The target is the phage gp6-like head-tail connector protein from Bacillales.

Target sequence: MDLELLKGFLRIDGSEDDEILAALITSAKNKMLRAGVPEPKDEGSKAQYDIAIMMQVKLEYDPLTGIEIDRLNKAITGTILQLREYGGERDSDIQSSKDIP

Starting minibinder sequence: PSPKEEREARRLTKLMILFLASLAEKVRKHGHLAEDRQALRDIDNAYEDILASLRREHGGNPQIVRMINQAEEMIRKIRAKVA

Backbone model:
Amino acid sequence: MDLELLKGFLRIDGSEDDEILAALITSAKNKMLRAGVPEPKDEGSKAQYDIAIMMQVKLEYDPLTGIEIDRLNKAITGTILQLREYGGERDSDIQSSKDIP
Amino acid sequence: PSPKEEREARRLTKLMILFLASLAEKVRKHGHLAEDRQALRDIDNAYEDILASLRREHGGNPQIVRMINQAEEMIRKIRAKVA
């Protein structure tokens, strides 16, 4: 996930906060790792992960209502649960990619 | 919206489509037992909010609208399978 995609998600036009945003990305990745979710390698899990990173940055960066905070936290938690439940199958997925009968 | 903003919106919508396709495939492979239904509803609700915002800003761009419609249809299909 790159900084320009994050800025599009947050609707940021300028570059004034690029260093802050990069630090927030790093912090979000560390929180995911502490929750048992390392950065995935496969495209679909990576997409889930990247969206969760962006939601976590939004929680820290944007002024949000309590309803917005609750929705984001629930979506982040749900994504973590999805990524953890399939995490133990990553080695399986590598073997499956060989597609040997 | 500017051309840069349209490119970013297309990238975000494409990322959401990739996620939704991966999620639908995981549900198909593992049935509905691998997910918390409430967790999936919470994800779908947040994604619908993002897509609604993109539609308000980019509703004049037919390519972006088609991608948003695709993502919304995928959400409906996932929601139906786990309801």

All structures and binding outcomes here come from a computational model that judges predicted interfaces, and none is measured.

## Variant 1: lysine 4 to arginine

With lysine 4 changed to arginine, the binder is predicted to hold the target about as strongly as the starting design does. Lys4, early in the binder's first helix, only grazes target Glu4, whereas arginine forms a salt bridge with target Asp13. The new pair brings no clear benefit, perhaps because water competes well for charges at the rim of an interface. Lys4 stays.

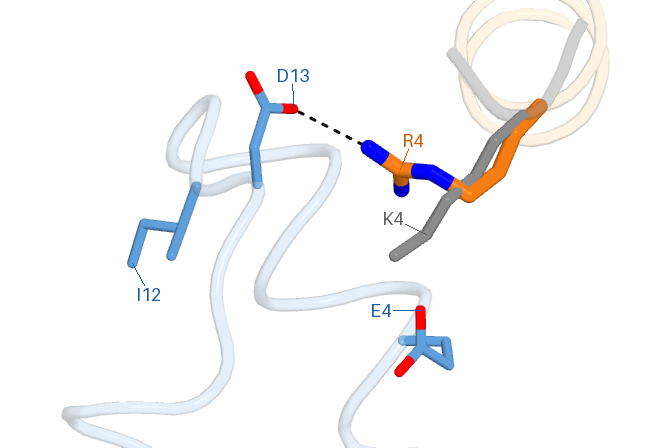
Lysine 4 to arginine, with the old side chain in gray, the new one in orange, and target Glu4, Ile12 and Asp13 in blue. In every panel, a dashed line is a polar contact in that particular model; the text goes by what most predictions agree on, which may be fewer bonds.

## Variant 2: aspartate 36 to glutamate

Between the starting design and the variant changing aspartate 36 to glutamate, the better predicted binder is the variant. Asp36, in the binder's second helix, scarcely reaches target Gln82. Glutamate is one carbon longer and lies near target Glu85, a like charge. Elsewhere, binder Met16 gains contact with target Ile51, while binder Ala39 loses target Gly78. Extra reach or the shifted packing may help, but the contacts do not clearly explain the gain. Glu36 is carried forward.

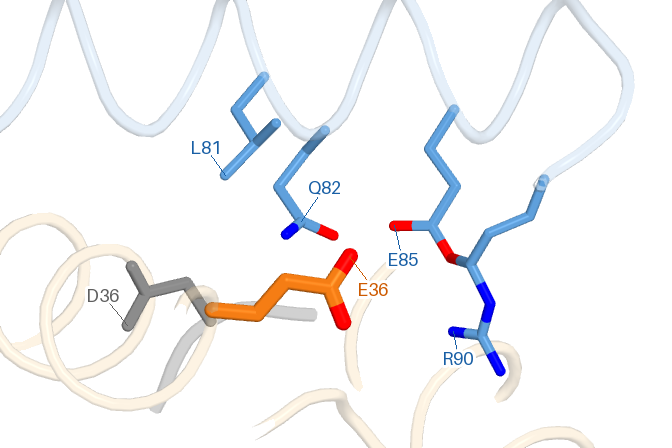
Aspartate 36 to glutamate, shown with target Leu81, Gln82, Glu85 and Arg90.

## Variant 3: glutamate 8 to leucine

Changing glutamate 8 to leucine deserves a look, because it greatly improves predicted binding. Glu8, in the binder's first helix, rests against target Glu4, placing acid beside acid. Leucine keeps that contact and also lies against target Leu5 and Gly8, although binder Met16 loses target Ile51. The likely benefit is relief of charge repulsion together with nonpolar packing over a glycine, which leaves room on a helix surface for a partner's side chain. Leu8 is carried forward alongside Glu36.

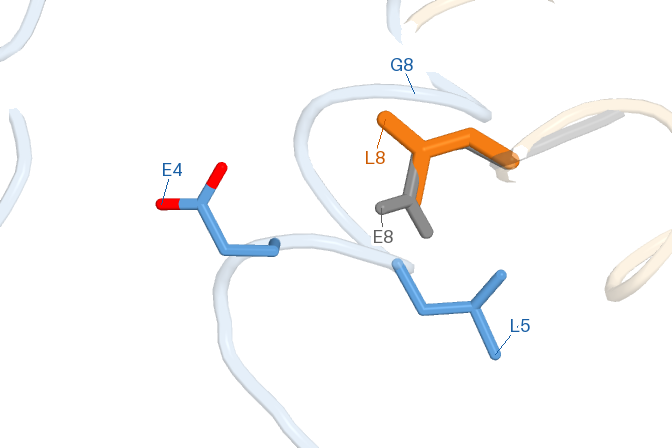
Glutamate 8 to leucine, shown with target Glu4, Leu5 and Gly8.

## Variant 4: leucine 54 to proline

Applied to the best design so far, leucine 54 to proline is predicted to be highly detrimental to binding. Neither residue makes lasting contact with the target from this site in the second helix. Earlier in that helix, however, binder Ile43 loses target Gly78, and binder Tyr47 loses target Ile51 and Met55. Proline lacks the backbone hydrogen that a helix needs, and it may also disturb the packing leucine supplies within the binder. Leu54 stays.

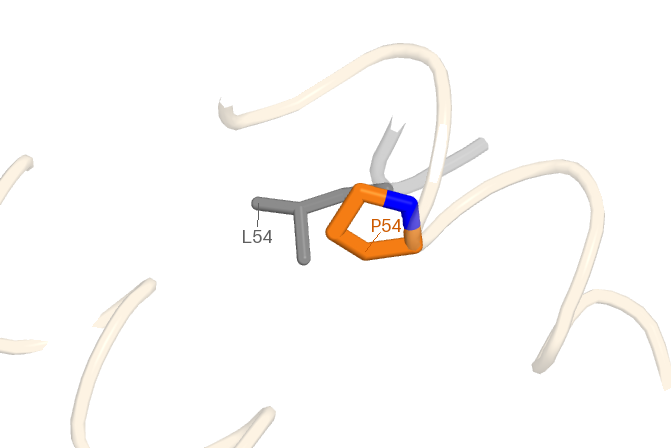
Leucine 54 to proline, with no target residue near enough to be drawn.

## Variant 5: leucine 23 to valine

Bearing the leucine 23 to valine change, the binder has about the same predicted affinity as the best design so far. Both side chains reach from the first helix to target Gln82. With valine, binder Phe19 meets target Thr79, binder Ser22 hydrogen bonds to target Gln48, and binder Glu36 no longer sits near target Glu85. The interface appears to adjust around the smaller residue without a net gain, and Leu23 stays.

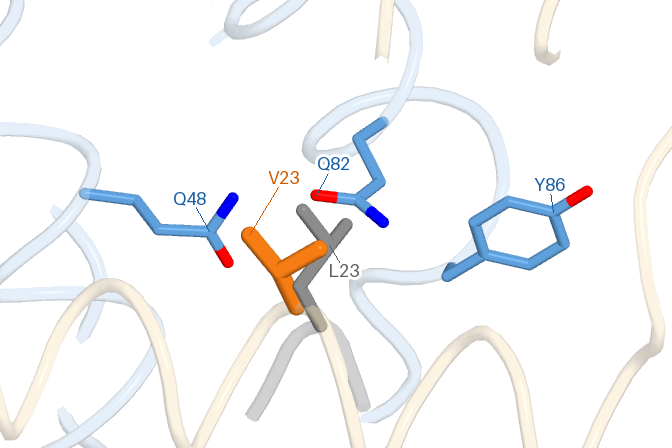
Leucine 23 to valine, shown with target Gln48, Gln82 and Tyr86.

## Variant 6: leucine 8 to glutamine

When leucine 8 to glutamine is set against the best design so far, the existing design is the better predicted binder. Glutamine still covers target Gly8 and adds a hydrogen bond to the backbone of target Glu4, but it gives up leucine's contact with target Leu5. A polar group must shed water to make such a bond, so nonpolar packing is probably worth more here. Leu8 stays.

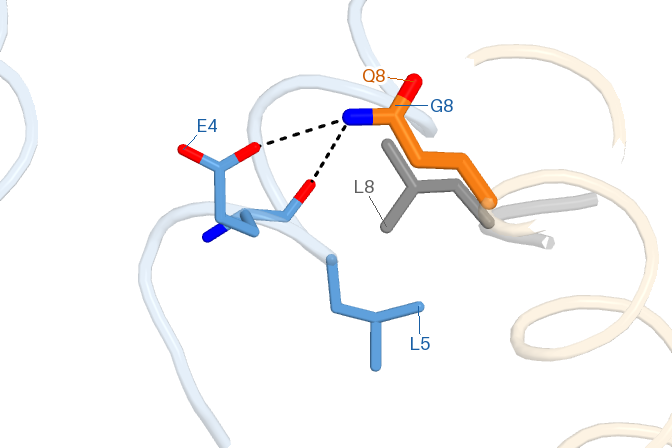
Leucine 8 to glutamine, shown with target Glu4, Leu5 and Gly8.

## Variant 7: leucine 15 to methionine

Leucine 15 to methionine merits attention, because it sharply impairs predicted binding relative to the best design so far. Leu15 sits midway along the binder's first helix, against target Ala47 and Ile51. Methionine keeps these partners and extends to target Leu5 and Asp50. Touching more residues need not mean fitting better: the flexible chain may cost more to hold still, or may crowd a site that suits branched leucine. Leu15 stays.

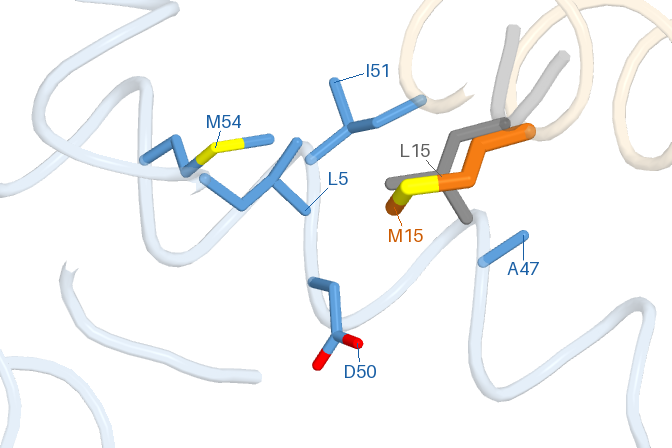
Leucine 15 to methionine, shown with target Leu5, Ala47, Asp50, Ile51 and Met54.

## Variant 8: leucine 12 to phenylalanine

Made in the best design so far, leucine 12 to phenylalanine is expected to weaken binding. Leu12, in the binder's first helix, leans on target Phe9. The new ring retains that contact and also reaches target Met54. No lost contact accounts for the decline, though a large, rigid ring may fit this nonpolar patch less comfortably. Leu12 stays.

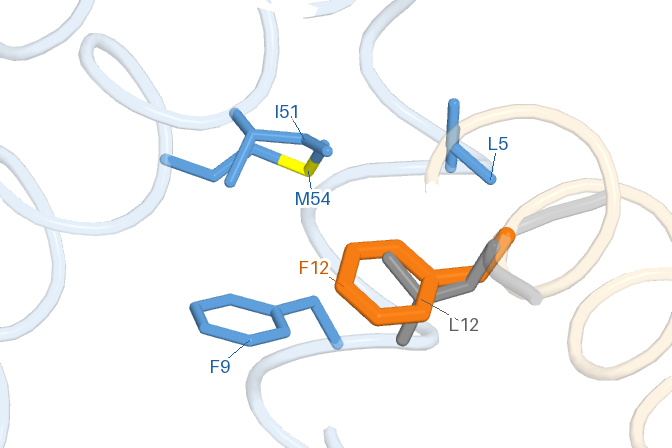
Leucine 12 to phenylalanine, shown with target Leu5, Phe9, Ile51 and Met54.

## Variant 9: glutamate 36 to lysine

With glutamate 36 changed to lysine, the binder is predicted to bind far less strongly than the best design so far. Binder Glu36 lies near target Glu85, so a positive charge could in principle turn repulsion into attraction. Yet lysine only brushes target Gln82 and Glu85 and forms no salt bridge. The size of the loss is not evident from these contacts. Glu36 stays.

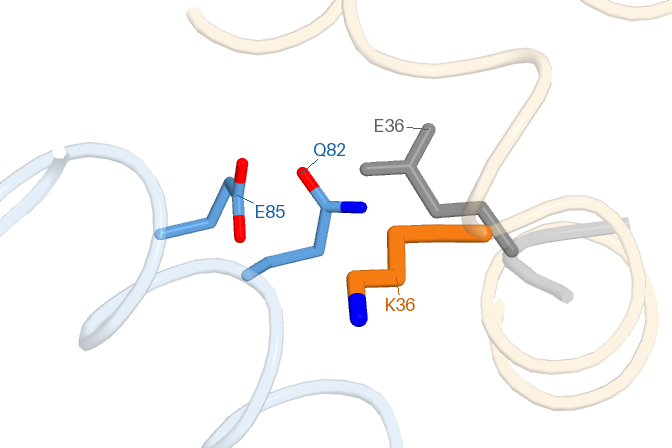
Glutamate 36 to lysine, shown with target Gln82 and Glu85.

## Variant 10: glutamate 36 to tyrosine

Of the glutamate 36 to tyrosine variant and the best design so far, the latter is by far the better predicted binder. Tyrosine removes the like charge beside target Glu85, but makes only glancing contact with target Tyr86. Its ring apparently finds no snug place on this surface, and removing the acid is not in itself a benefit. Glu36 stays.

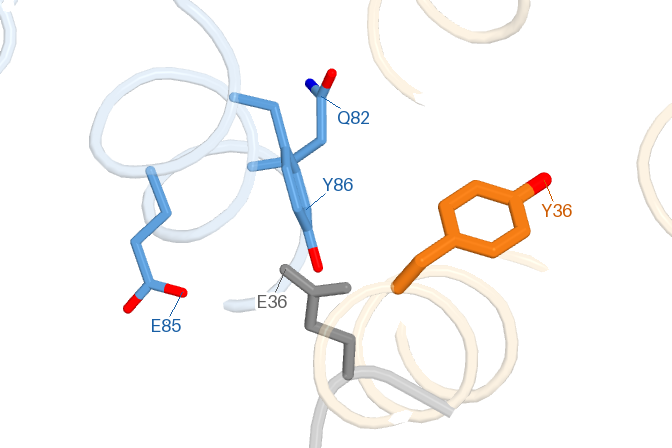
Glutamate 36 to tyrosine, shown with target Gln82, Glu85 and Tyr86.

## Variant 11: leucine 54 to phenylalanine

Leucine 54 to phenylalanine is worth examining, because computed binding falls far below that of the best design so far. Neither side chain holds a contact with the target, yet the first helix shifts its partners: binder Leu12 gains target Leu5 and Met54, and binder Leu18 loses target Glu43. Since both proline and phenylalanine fare badly, leucine probably helps set how the binder's helices sit together. Leu54 stays.

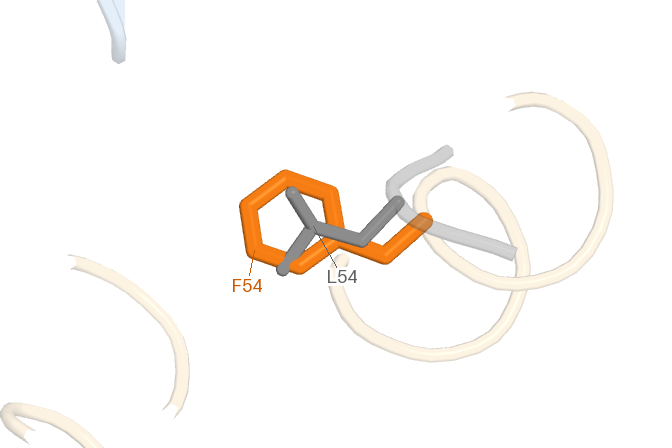
Leucine 54 to phenylalanine, with no target residue near enough to be drawn.

## Variant 12: glutamate 36 to leucine

Applied to the best design so far, glutamate 36 to leucine is predicted to be roughly neutral for binding. Leucine trades the like charge near target Glu85 for packing against target Leu81, Gln82 and Tyr86. Binder Ser22 and the backbone of binder Phe19 gain hydrogen bonds to target Gln48, and Phe19 also meets target Thr79. A negative charge is thus dispensable here, and reach and shape may be what separate glutamate and leucine from aspartate, lysine and tyrosine. Glu36 stays.

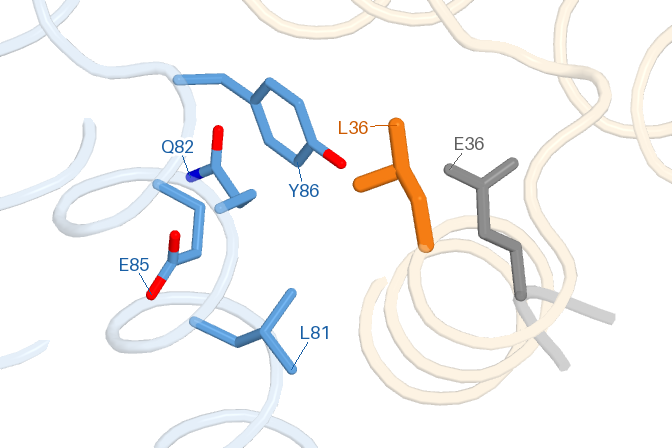
Glutamate 36 to leucine, shown with target Leu81, Gln82, Glu85 and Tyr86.

## Variant 13: glutamate 57 to aspartate

Carrying glutamate 57 to aspartate, the binder has weaker modelled binding than the best design so far. Glu57, late in the binder's second helix, forms a salt bridge with Arg11 in a target loop, and aspartate does the same. The contacts therefore leave the loss unexplained, although a shorter acid might hold the pair in a less comfortable geometry. Glu57 stays.

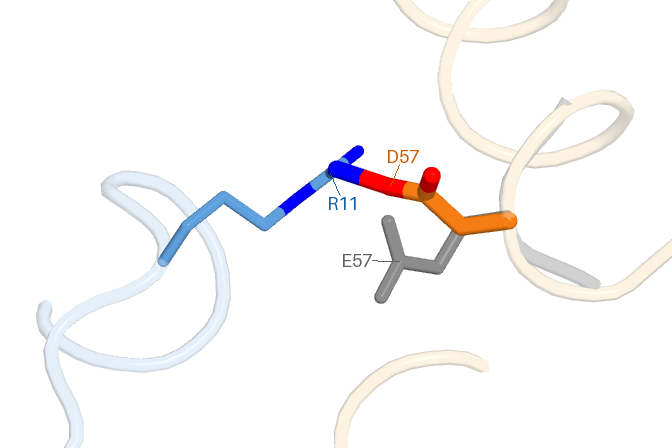
Glutamate 57 to aspartate, shown with target Arg11.

## Variant 14: phenylalanine 19 to alanine

Between the best design so far and the phenylalanine 19 to alanine variant, the variant is much the better predicted binder. Phe19, in the binder's first helix, presses against target Gln48 and Ile51, while alanine sits against target Ala47 and Gln48. Its neighbors in the binder also engage: Met16 regains target Ile51, Ser22 hydrogen bonds to target Gln48, and Leu23 settles against that same glutamine. This suggests that the ring props the helices apart and a methyl group lets them close. Ala19 is carried forward with Leu8 and Glu36.

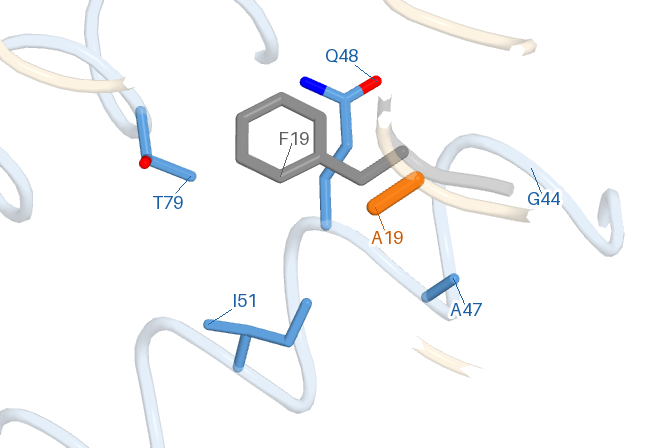
Phenylalanine 19 to alanine, shown with target Gly44, Ala47, Gln48, Ile51 and Thr79.

## Variant 15: arginine 11 to glutamate

Arginine 11 to glutamate is of interest, because it leaves predicted binding about level with the best design so far. Binder Arg11, in the first helix, forms a salt bridge with target Asp2 and lies along target Leu5. Glutamate gives up both and puts a like charge near Asp2. The contacts would suggest a loss, so this site may be exposed enough for water to screen the charges. Binder Arg11 stays.

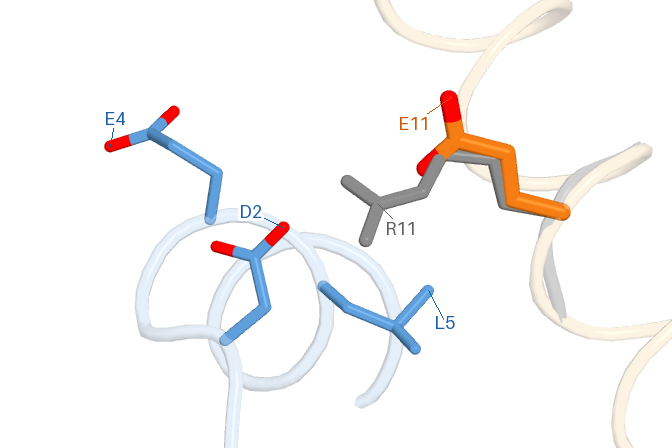
Arginine 11 to glutamate, shown with target Asp2, Glu4 and Leu5.

## Variant 16: aspartate 49 to asparagine

Introduced into the best design so far, aspartate 49 to asparagine is expected to have little effect on binding. Asp49, in the binder's second helix, makes a salt bridge with target Arg71, whereas asparagine hydrogen bonds to that arginine and rests against it. Binder Ala46 also gains contact with Arg71, while binder Asn45 loses a backbone hydrogen bond to it. A neutral polar partner seems to serve about as well as a charged one. Asp49 stays.

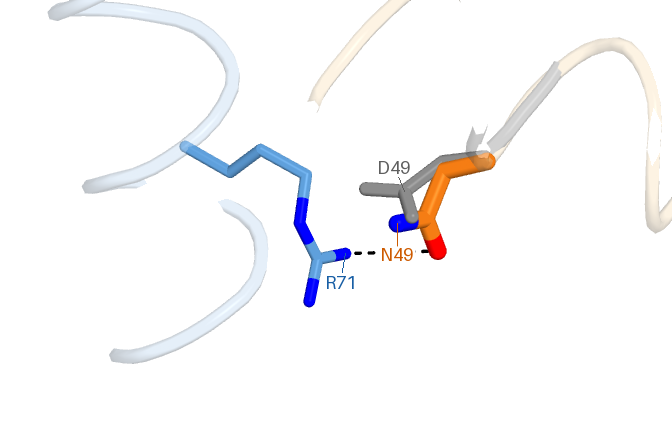
Aspartate 49 to asparagine, shown with target Arg71.

## Variant 17: glutamate 57 to glycine

With glutamate 57 changed to glycine, the binder is predicted to bind about as strongly as the best design so far. Glycine loses both the salt bridge and the packing with target Arg11, leaving only a faint contact. The bridge therefore seems to add little overall, and aspartate's penalty may reflect an awkward pairing that costs more than having none. Glu57 stays.

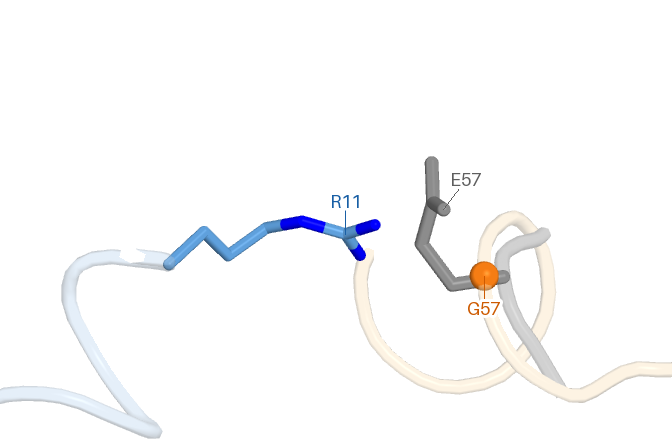
Glutamate 57 to glycine, shown with target Arg11.

## The resulting design

The best design overall is variant 14, which combines glutamate 8 to leucine, phenylalanine 19 to alanine and aspartate 36 to glutamate. It is predicted to bind far better than the starting design, and its interface is modelled with confidence. In this model binder Glu36 hydrogen bonds to target Gln82, a possible use for its extra length.

Final sequence: PSPKEERLARRLTKLMILALASLAEKVRKHGHLAEERQALRDIDNAYEDILASLRREHGGNPQIVRMINQAEEMIRKIRAKVA

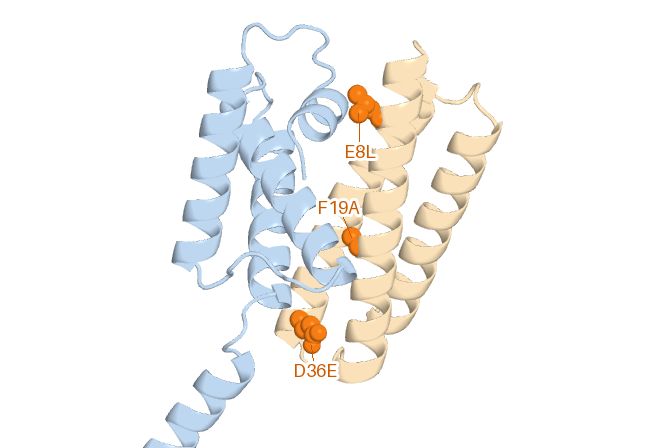
The whole final complex, with the target in pale blue, the binder in pale orange and the side chains that differ from the start as orange spheres.

## What this target wants from a binder

The predictions favor a closely fitted nonpolar face on the binder's first helix: leucine at position 8 over target Glu4 and Gly8, leucine at 12 against target Phe9, leucine at 15 against target Ala47 and Ile51, and a small residue, alanine, at 19 beside target Ala47 and Gln48. Position 23 accepts leucine or valine against target Gln82.

On the second helix, they favor glutamate or leucine at 36, near target Gln82, and leucine at 54, probably to support the fold. Binder Ile43, Tyr47 and Ile50 also line the interface, though no variant tests them. Charge pairs matter less, since adding a salt bridge at binder position 4 or removing one singly at 11, 49 or 57 leaves predicted binding about the same.

The choices the predictions disfavor are glutamate or glutamine at 8, phenylalanine at 12 or 19, methionine at 15, aspartate, lysine or tyrosine at 36, proline or phenylalanine at 54, and aspartate at 57. Against this target, they reward side chains that fit the available space over those that merely reach more of the surface.